User: What is the target, and where does the binder sit on it?

Model: It is a DUF3284 domain-containing protein from Streptococcus, possibly just one domain of it. The binder, a nanobody, sits mainly on strands that mix hydrophobic, polar and charged side chains. The structures and effects described here are all computed, with no binding measurements behind them.

User: The target sequence is: MEVIVSKTTHLSPETLFAVLKKSLKEDYIANTQQNLADSDVKEGLTFVKNYGKNHQNSVRVLVSSFVENHRYEALFSSNRGSQVILYELTSLGDGKTMLRLKQETIPASFVQNLNDYLMSFLFKKSLKRQLSAQLTALINAAS

The starting nanobody, our first reference, is: EVQLVESGGGLVQAGGSLRLSCVASGINLERNVLAWYRQPPGNERDWVATILGYRLLYADSVKGRFTVSRDNAKNTLYLQMNSLEPEDTATYYCWDFNNEIWGQGTLVTVSS

In silico complex, binder last:
């Protein structure tokens, strides 16, 4: 299942991307207790996020694309399914930037995919609202 | 015992092709997130490609030249490498994200 949302803002690609990069670095440090140099924030970066008591739940992160000021793509993988998250920043001219967010959800099993298809309209509308709120939060953090 | 075993490396001239294999034992690769990494001589290990369900993800340096695939019946991950360049010289490793295990590696040498 794939959902795409976008927003236009007067913030520069550099300003918006700095927030994404900072968020990734903070997430890495919080989950690994290791510092991350700016030069190591690149495609191929990987780490594990653990949550719940005794680290019973985990999400594996792989940065699959990292193009400064233009594109950030990451894979988030768990035993319940996986997500590919893509942020794209496009300069529109006139001091405007298009900020695009795509989420691709990959179910853990074929049966789940069939059931999700039947309910996809309702879930998709709710997910679009959530992703649009994430873009608004990103813009606010960058302001 | 859980193992990943890479094979198919060797010496090849620039512009040539190789197909690497990674055979798993003691685990089933079918639903796992699997990747290829490479370590050039004297350098750190770099990500090459990942397969996740129907999604194929590639490092920018190999897009259009390398293809990752999986044969579930053989419990094997593949890397097809075309249009090889001297910069592709490295030891290639497979990695299973779910089990957090590496293979032993297979050496690829691309000569000018």

Numbering is sequential along each chain, with no antibody scheme, and all mutations are in the nanobody. Does Y54E with F97M damage the interface?

Model: No, binding likely holds, and the reference stays. In CDR2, Y54 hydrogen-bonds to target E104 and packs against it and I106, whereas glutamate finds no lasting partner. In CDR3, M97 lacks F97's backbone hydrogen bond to target R60, but still lies against R60 and L62 and also reaches S77.

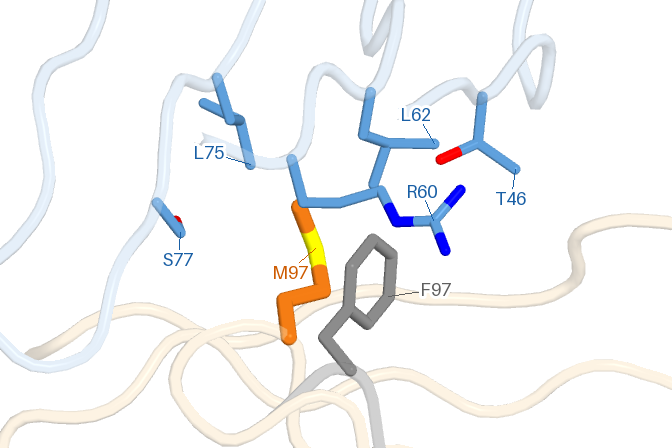
F97M is shown near target R60, L62 and S77, with the old side chain gray, the new one orange and target residues blue. Each close-up shows one of several predicted models, with close polar atoms joined by dashes; the description keeps to bonds found in a majority of the models.

User: Is the T50L, L57K variant a stronger or weaker binder than the reference?

Model: Much weaker, by prediction. These CDR2 positions start with T50 against target L62, and L57 against S64 and L75. The variant has no reliably modelled placement. Added bulk at 50 or a charge beside L75 could be responsible.

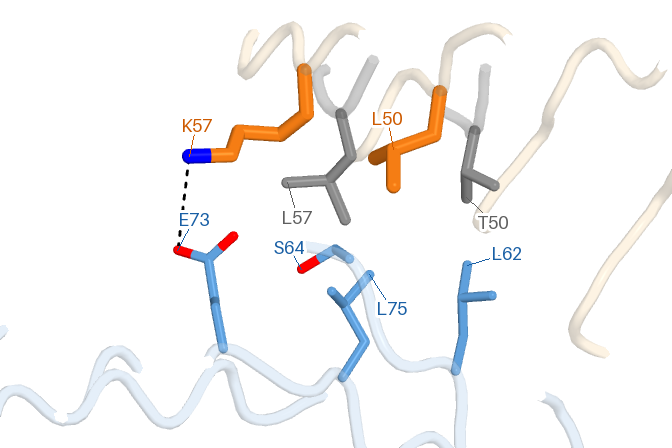
T50L and L57K are shown with target L62, S64, E73 and L75.

User: How would you classify Y54E alone: enhancing, neutral or detrimental?

Model: Predicted to be neutral. The tyrosine's contacts with target E104 and I106 again disappear without replacement, so they seem to contribute little.

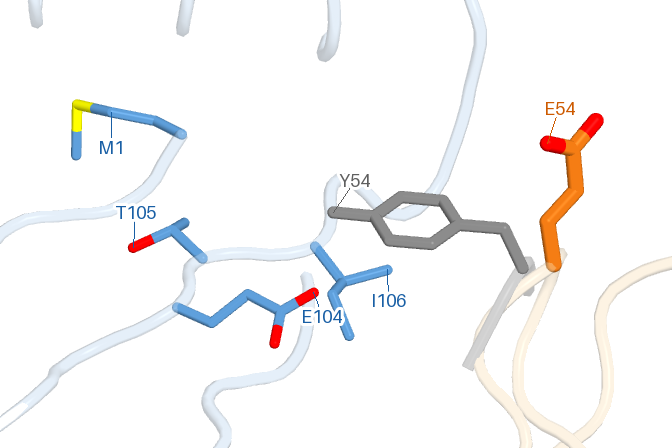
Y54E is shown with target E104, T105 and I106.

User: What is the expected outcome of E100Q?

Model: Likely comparable to the reference. E100, in CDR3, forms a salt bridge with target R60, while uncharged glutamine only grazes R60 and V48. That bridge appears dispensable.

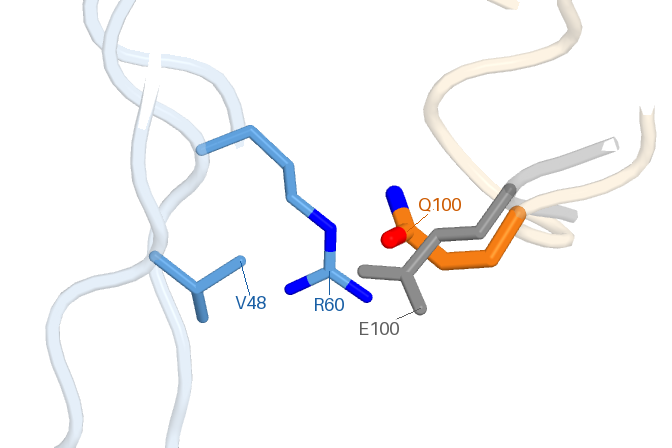
E100Q is shown with target V48 and R60.

User: Does Y54H harm the interface?

Model: No, binding likely holds. Histidine is aromatic too, yet it does not keep tyrosine's hold on target E104 and I106. Position 54 again looks tolerant.

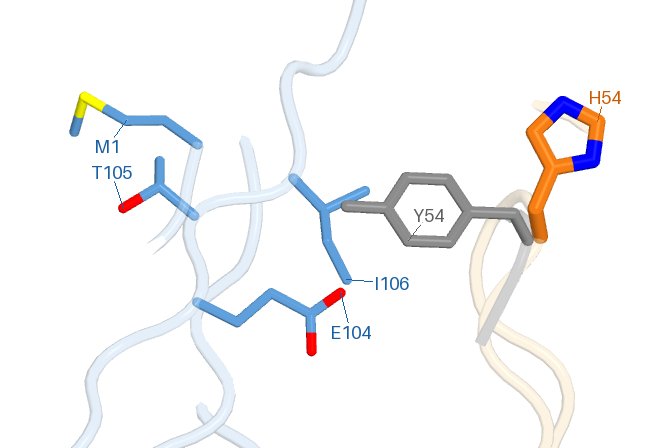
Y54H is shown with target E104, T105 and I106.

User: Does T50P with A59Q make a stronger or weaker binder?

Model: The prediction is far weaker. T50 rests on target L62 and A59, also in CDR2, just brushes E43, but the variant cannot be placed with confidence. Proline removes a backbone hydrogen-bond donor and may distort the start of CDR2, though glutamine could contribute too.

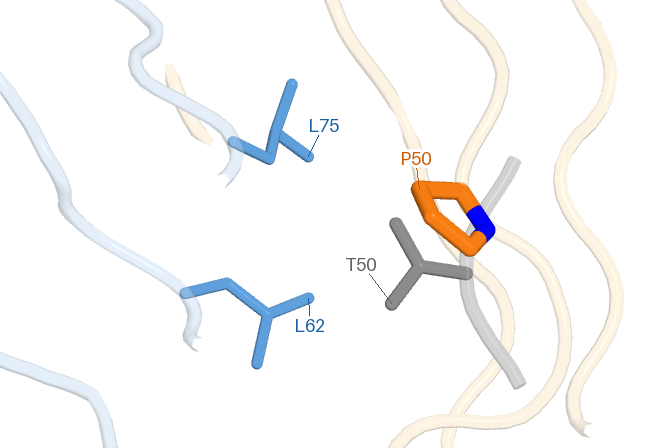
T50P is shown with target L62 and L75.

User: Is R55V enhancing, neutral or detrimental?

Model: Detrimental to predicted affinity. R55, in CDR2, forms salt bridges with target E73 and E104 and lies against I106. With valine, the binding arrangement becomes uncertain. This acidic patch probably needs arginine's reach and positive charge.

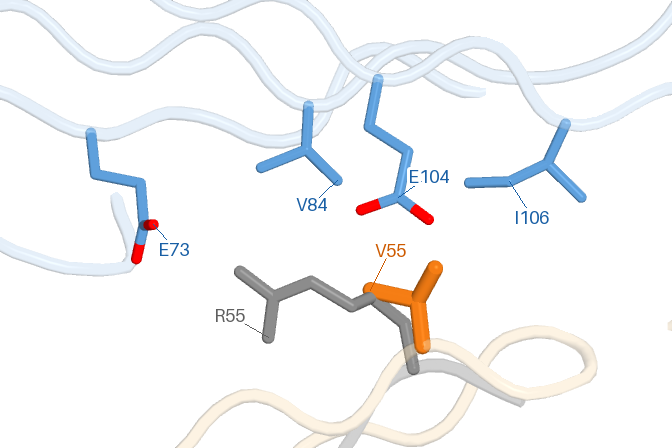
R55V is shown with target E73, V84, E104 and I106.

User: What should we expect from L57M with A59K?

Model: Binding is likely to be severely impaired. The reference has L57 on target S64 and L75, and A59 at the edge of E43, while the variant yields no dependable complex. Methionine stays hydrophobic and lysine might suit a glutamate, so these contacts do not explain the loss.

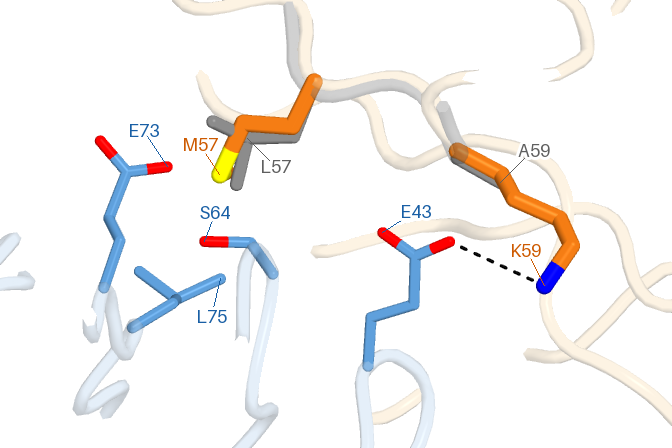
L57M and A59K are shown with target E43, S64, E73 and L75.

User: Does F97M with N98L damage the interface?

Model: No, it likely benefits binding greatly, and this variant becomes the reference. M97 retains F97's backbone hydrogen bond to target R60 and its packing on R60 and L62. At 98, asparagine's backbone bond to R60 gives way to leucine packing against target S77 and S78. The nanobody's W95 also settles against R60.

Leucine may cover this shallow-looking pair of small residues better than asparagine does. F97M brought no gain alongside Y54E, which points toward L98, but N98L is not tested alone.

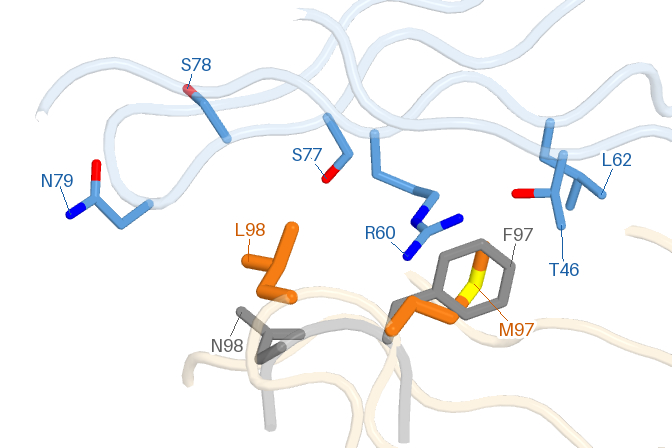
F97M and N98L are shown with target R60, L62, S77 and S78.

User: Is L52V stronger or weaker than this reference?

Model: Predicted to be stronger, so it is carried forward along with M97 and L98. Leucine and valine at this CDR2 position both pack against target L75 and I106. The shorter side chain may fit that hydrophobic patch more comfortably, although the unchanged partners do not establish why.

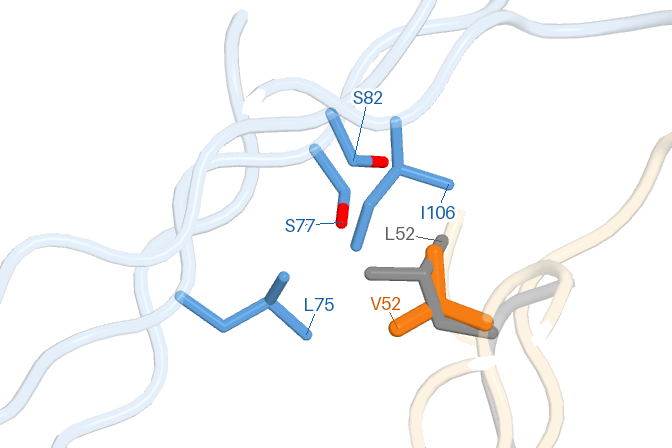
L52V is shown with target L75, S77, S82 and I106.

User: How would you classify L57W with L98G?

Model: Strongly detrimental, by prediction. W57 keeps leucine's contacts with target S64 and L75, reaches V84 and hydrogen-bonds to E73. However, R55 loses its salt bridge to E73, and Y54 its packing on E104 and I106. Glycine also gives up L98's hold on target S77 and S78. Either mutation could be costly, and tryptophan's added contacts do not rescue the pair.

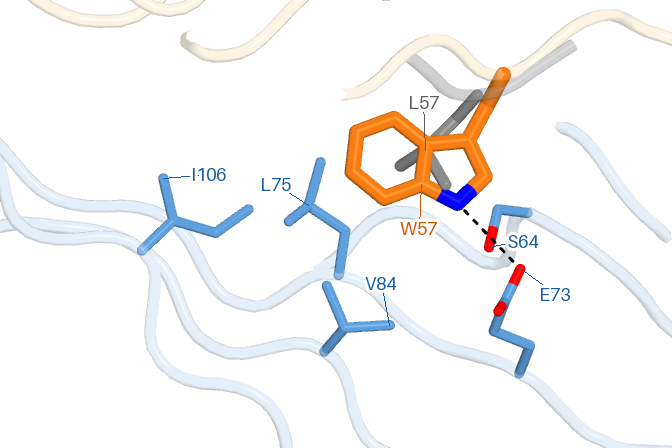
L57W is shown with target S64, E73, L75 and V84.

User: What is the expected outcome of G53T with L57E?

Model: Likely impaired relative to the reference. In CDR2, G53 only skims target I106, whereas threonine hydrogen-bonds to the P107 backbone and packs against S109. E57 keeps leucine's contact with target S64, but loses L75 and brings a negative charge near E73. Y54 also lets go of E104. Repulsion and lost hydrophobic packing are plausible causes, though G53T may share the blame.

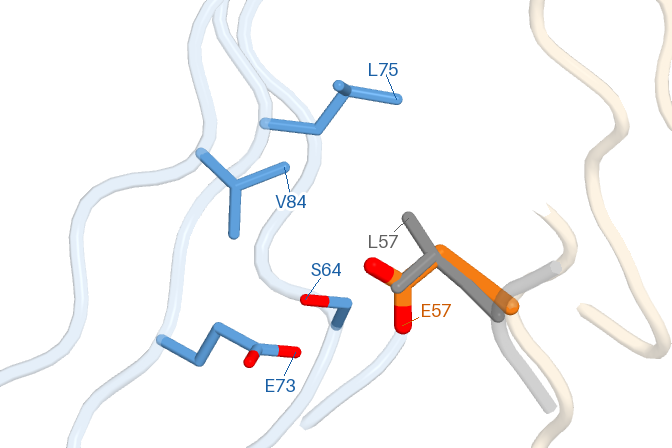
L57E is shown with target S64, E73, L75 and V84.

User: Does T50L with G53T hurt the interface?

Model: Yes, binding likely suffers. L50 extends threonine's contact with target L62 to L75, while T53 brushes P107 and A108 as well as I106. The nanobody's D60 gains a salt bridge to target R71, but R55 loses its bridge to E73 and Y54 leaves E104. The larger residues may shift CDR2, though their effects cannot be separated.

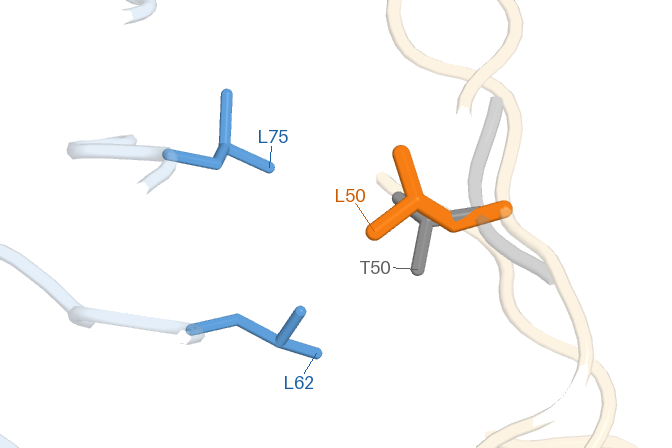
T50L is shown with target L62 and L75.

User: Is the A59V variant stronger or weaker?

Model: Neither, it is predicted to be about on par, and the reference stays. Valine packs against target E43, which alanine hardly reaches. Meanwhile, framework W47 loses contact with E43, and T50 with L62, so gains and losses may cancel.

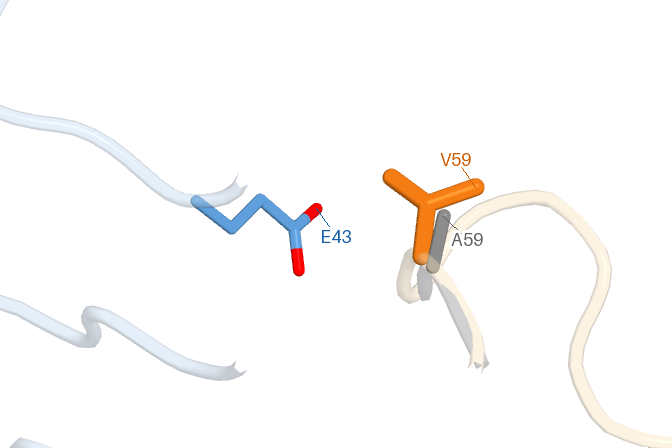
A59V is shown with target E43.

User: Is Y58H with L98S enhancing, neutral or detrimental?

Model: Detrimental to modelled binding. Y58, in CDR2, only grazes target E43 and S64, and histidine retains just the light touch on S64. Serine loses L98's packing against target S77 and S78, while W47 and W95 slip off target E43 and T46 respectively. Shrinking residue 98 seems the likelier cause, consistent with the glycine round, but both rounds include another mutation.

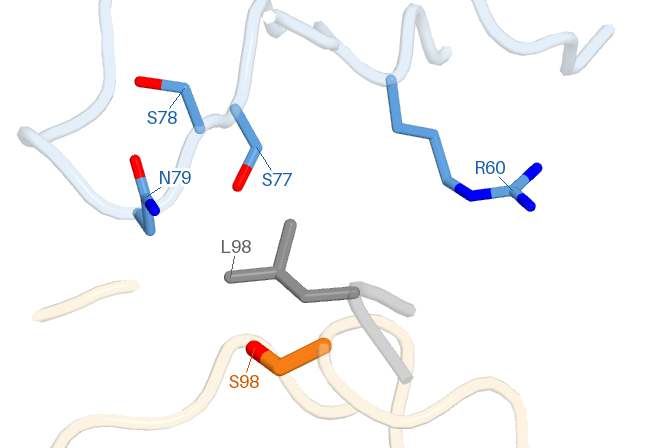
L98S is shown with target R60, S77, S78 and N79.

User: What should we expect from Y54N?

Model: Likely comparable to the reference, which stays. Here Y54 hydrogen-bonds to target E104 and the T105 backbone, and packs against E104 and I106. Asparagine keeps none of this, while R55 adds packing on E104. As with glutamate and histidine, losing tyrosine's contacts seems to cost little.

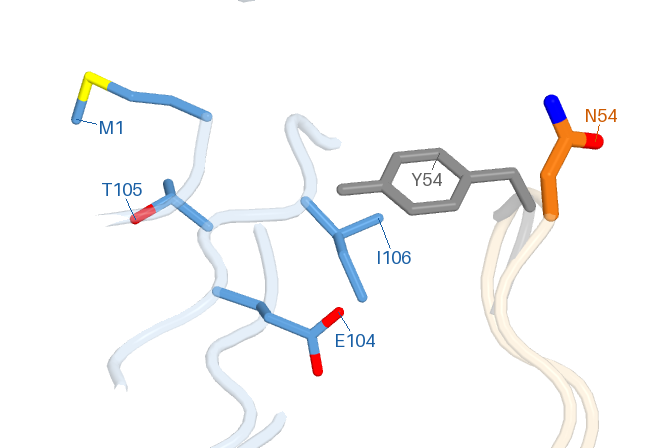
Y54N is shown with target E104, T105 and I106.

User: Which design is best overall, and what does this target want from a binder?

Model: The best carries L52V, F97M and N98L. It is predicted to bind far better than the start, with a confidently modelled interface.

Its sequence is: EVQLVESGGGLVQAGGSLRLSCVASGINLERNVLAWYRQPPGNERDWVATIVGYRLLYADSVKGRFTVSRDNAKNTLYLQMNSLEPEDTATYYCWDMLNEIWGQGTLVTVSS

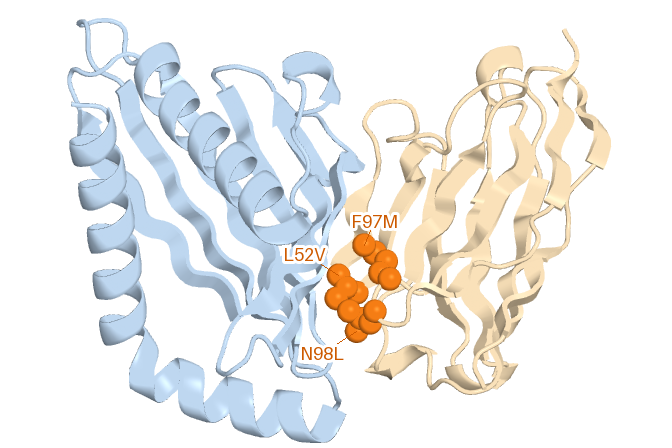
The final complex is shown with the target pale blue, the binder pale orange and the mutated side chains as orange spheres.

In CDR2, the predictions favor a compact hydrophobe, V52, against target L75 and I106, and a long, positive R55 between target E73 and E104. In CDR3, they favor M97 against target R60 and L62, paired with L98 over target S77 and S78. Framework W47 covers target E43, G44, L62 and S64, though its contribution is untested.

They also favor keeping T50, G53 and L57 and avoiding glycine or serine at 98, with the caution that this evidence comes from paired mutations. Bulk at 50 or 53, proline at 50, charge or a large ring at 57, and long polar residues at 59 all appear in poorer designs. Positions 54 and 100 tolerate the replacements tried, so the predictions favor preserving the R55 salt bridges and a close hydrophobic fit over simply accumulating contacts.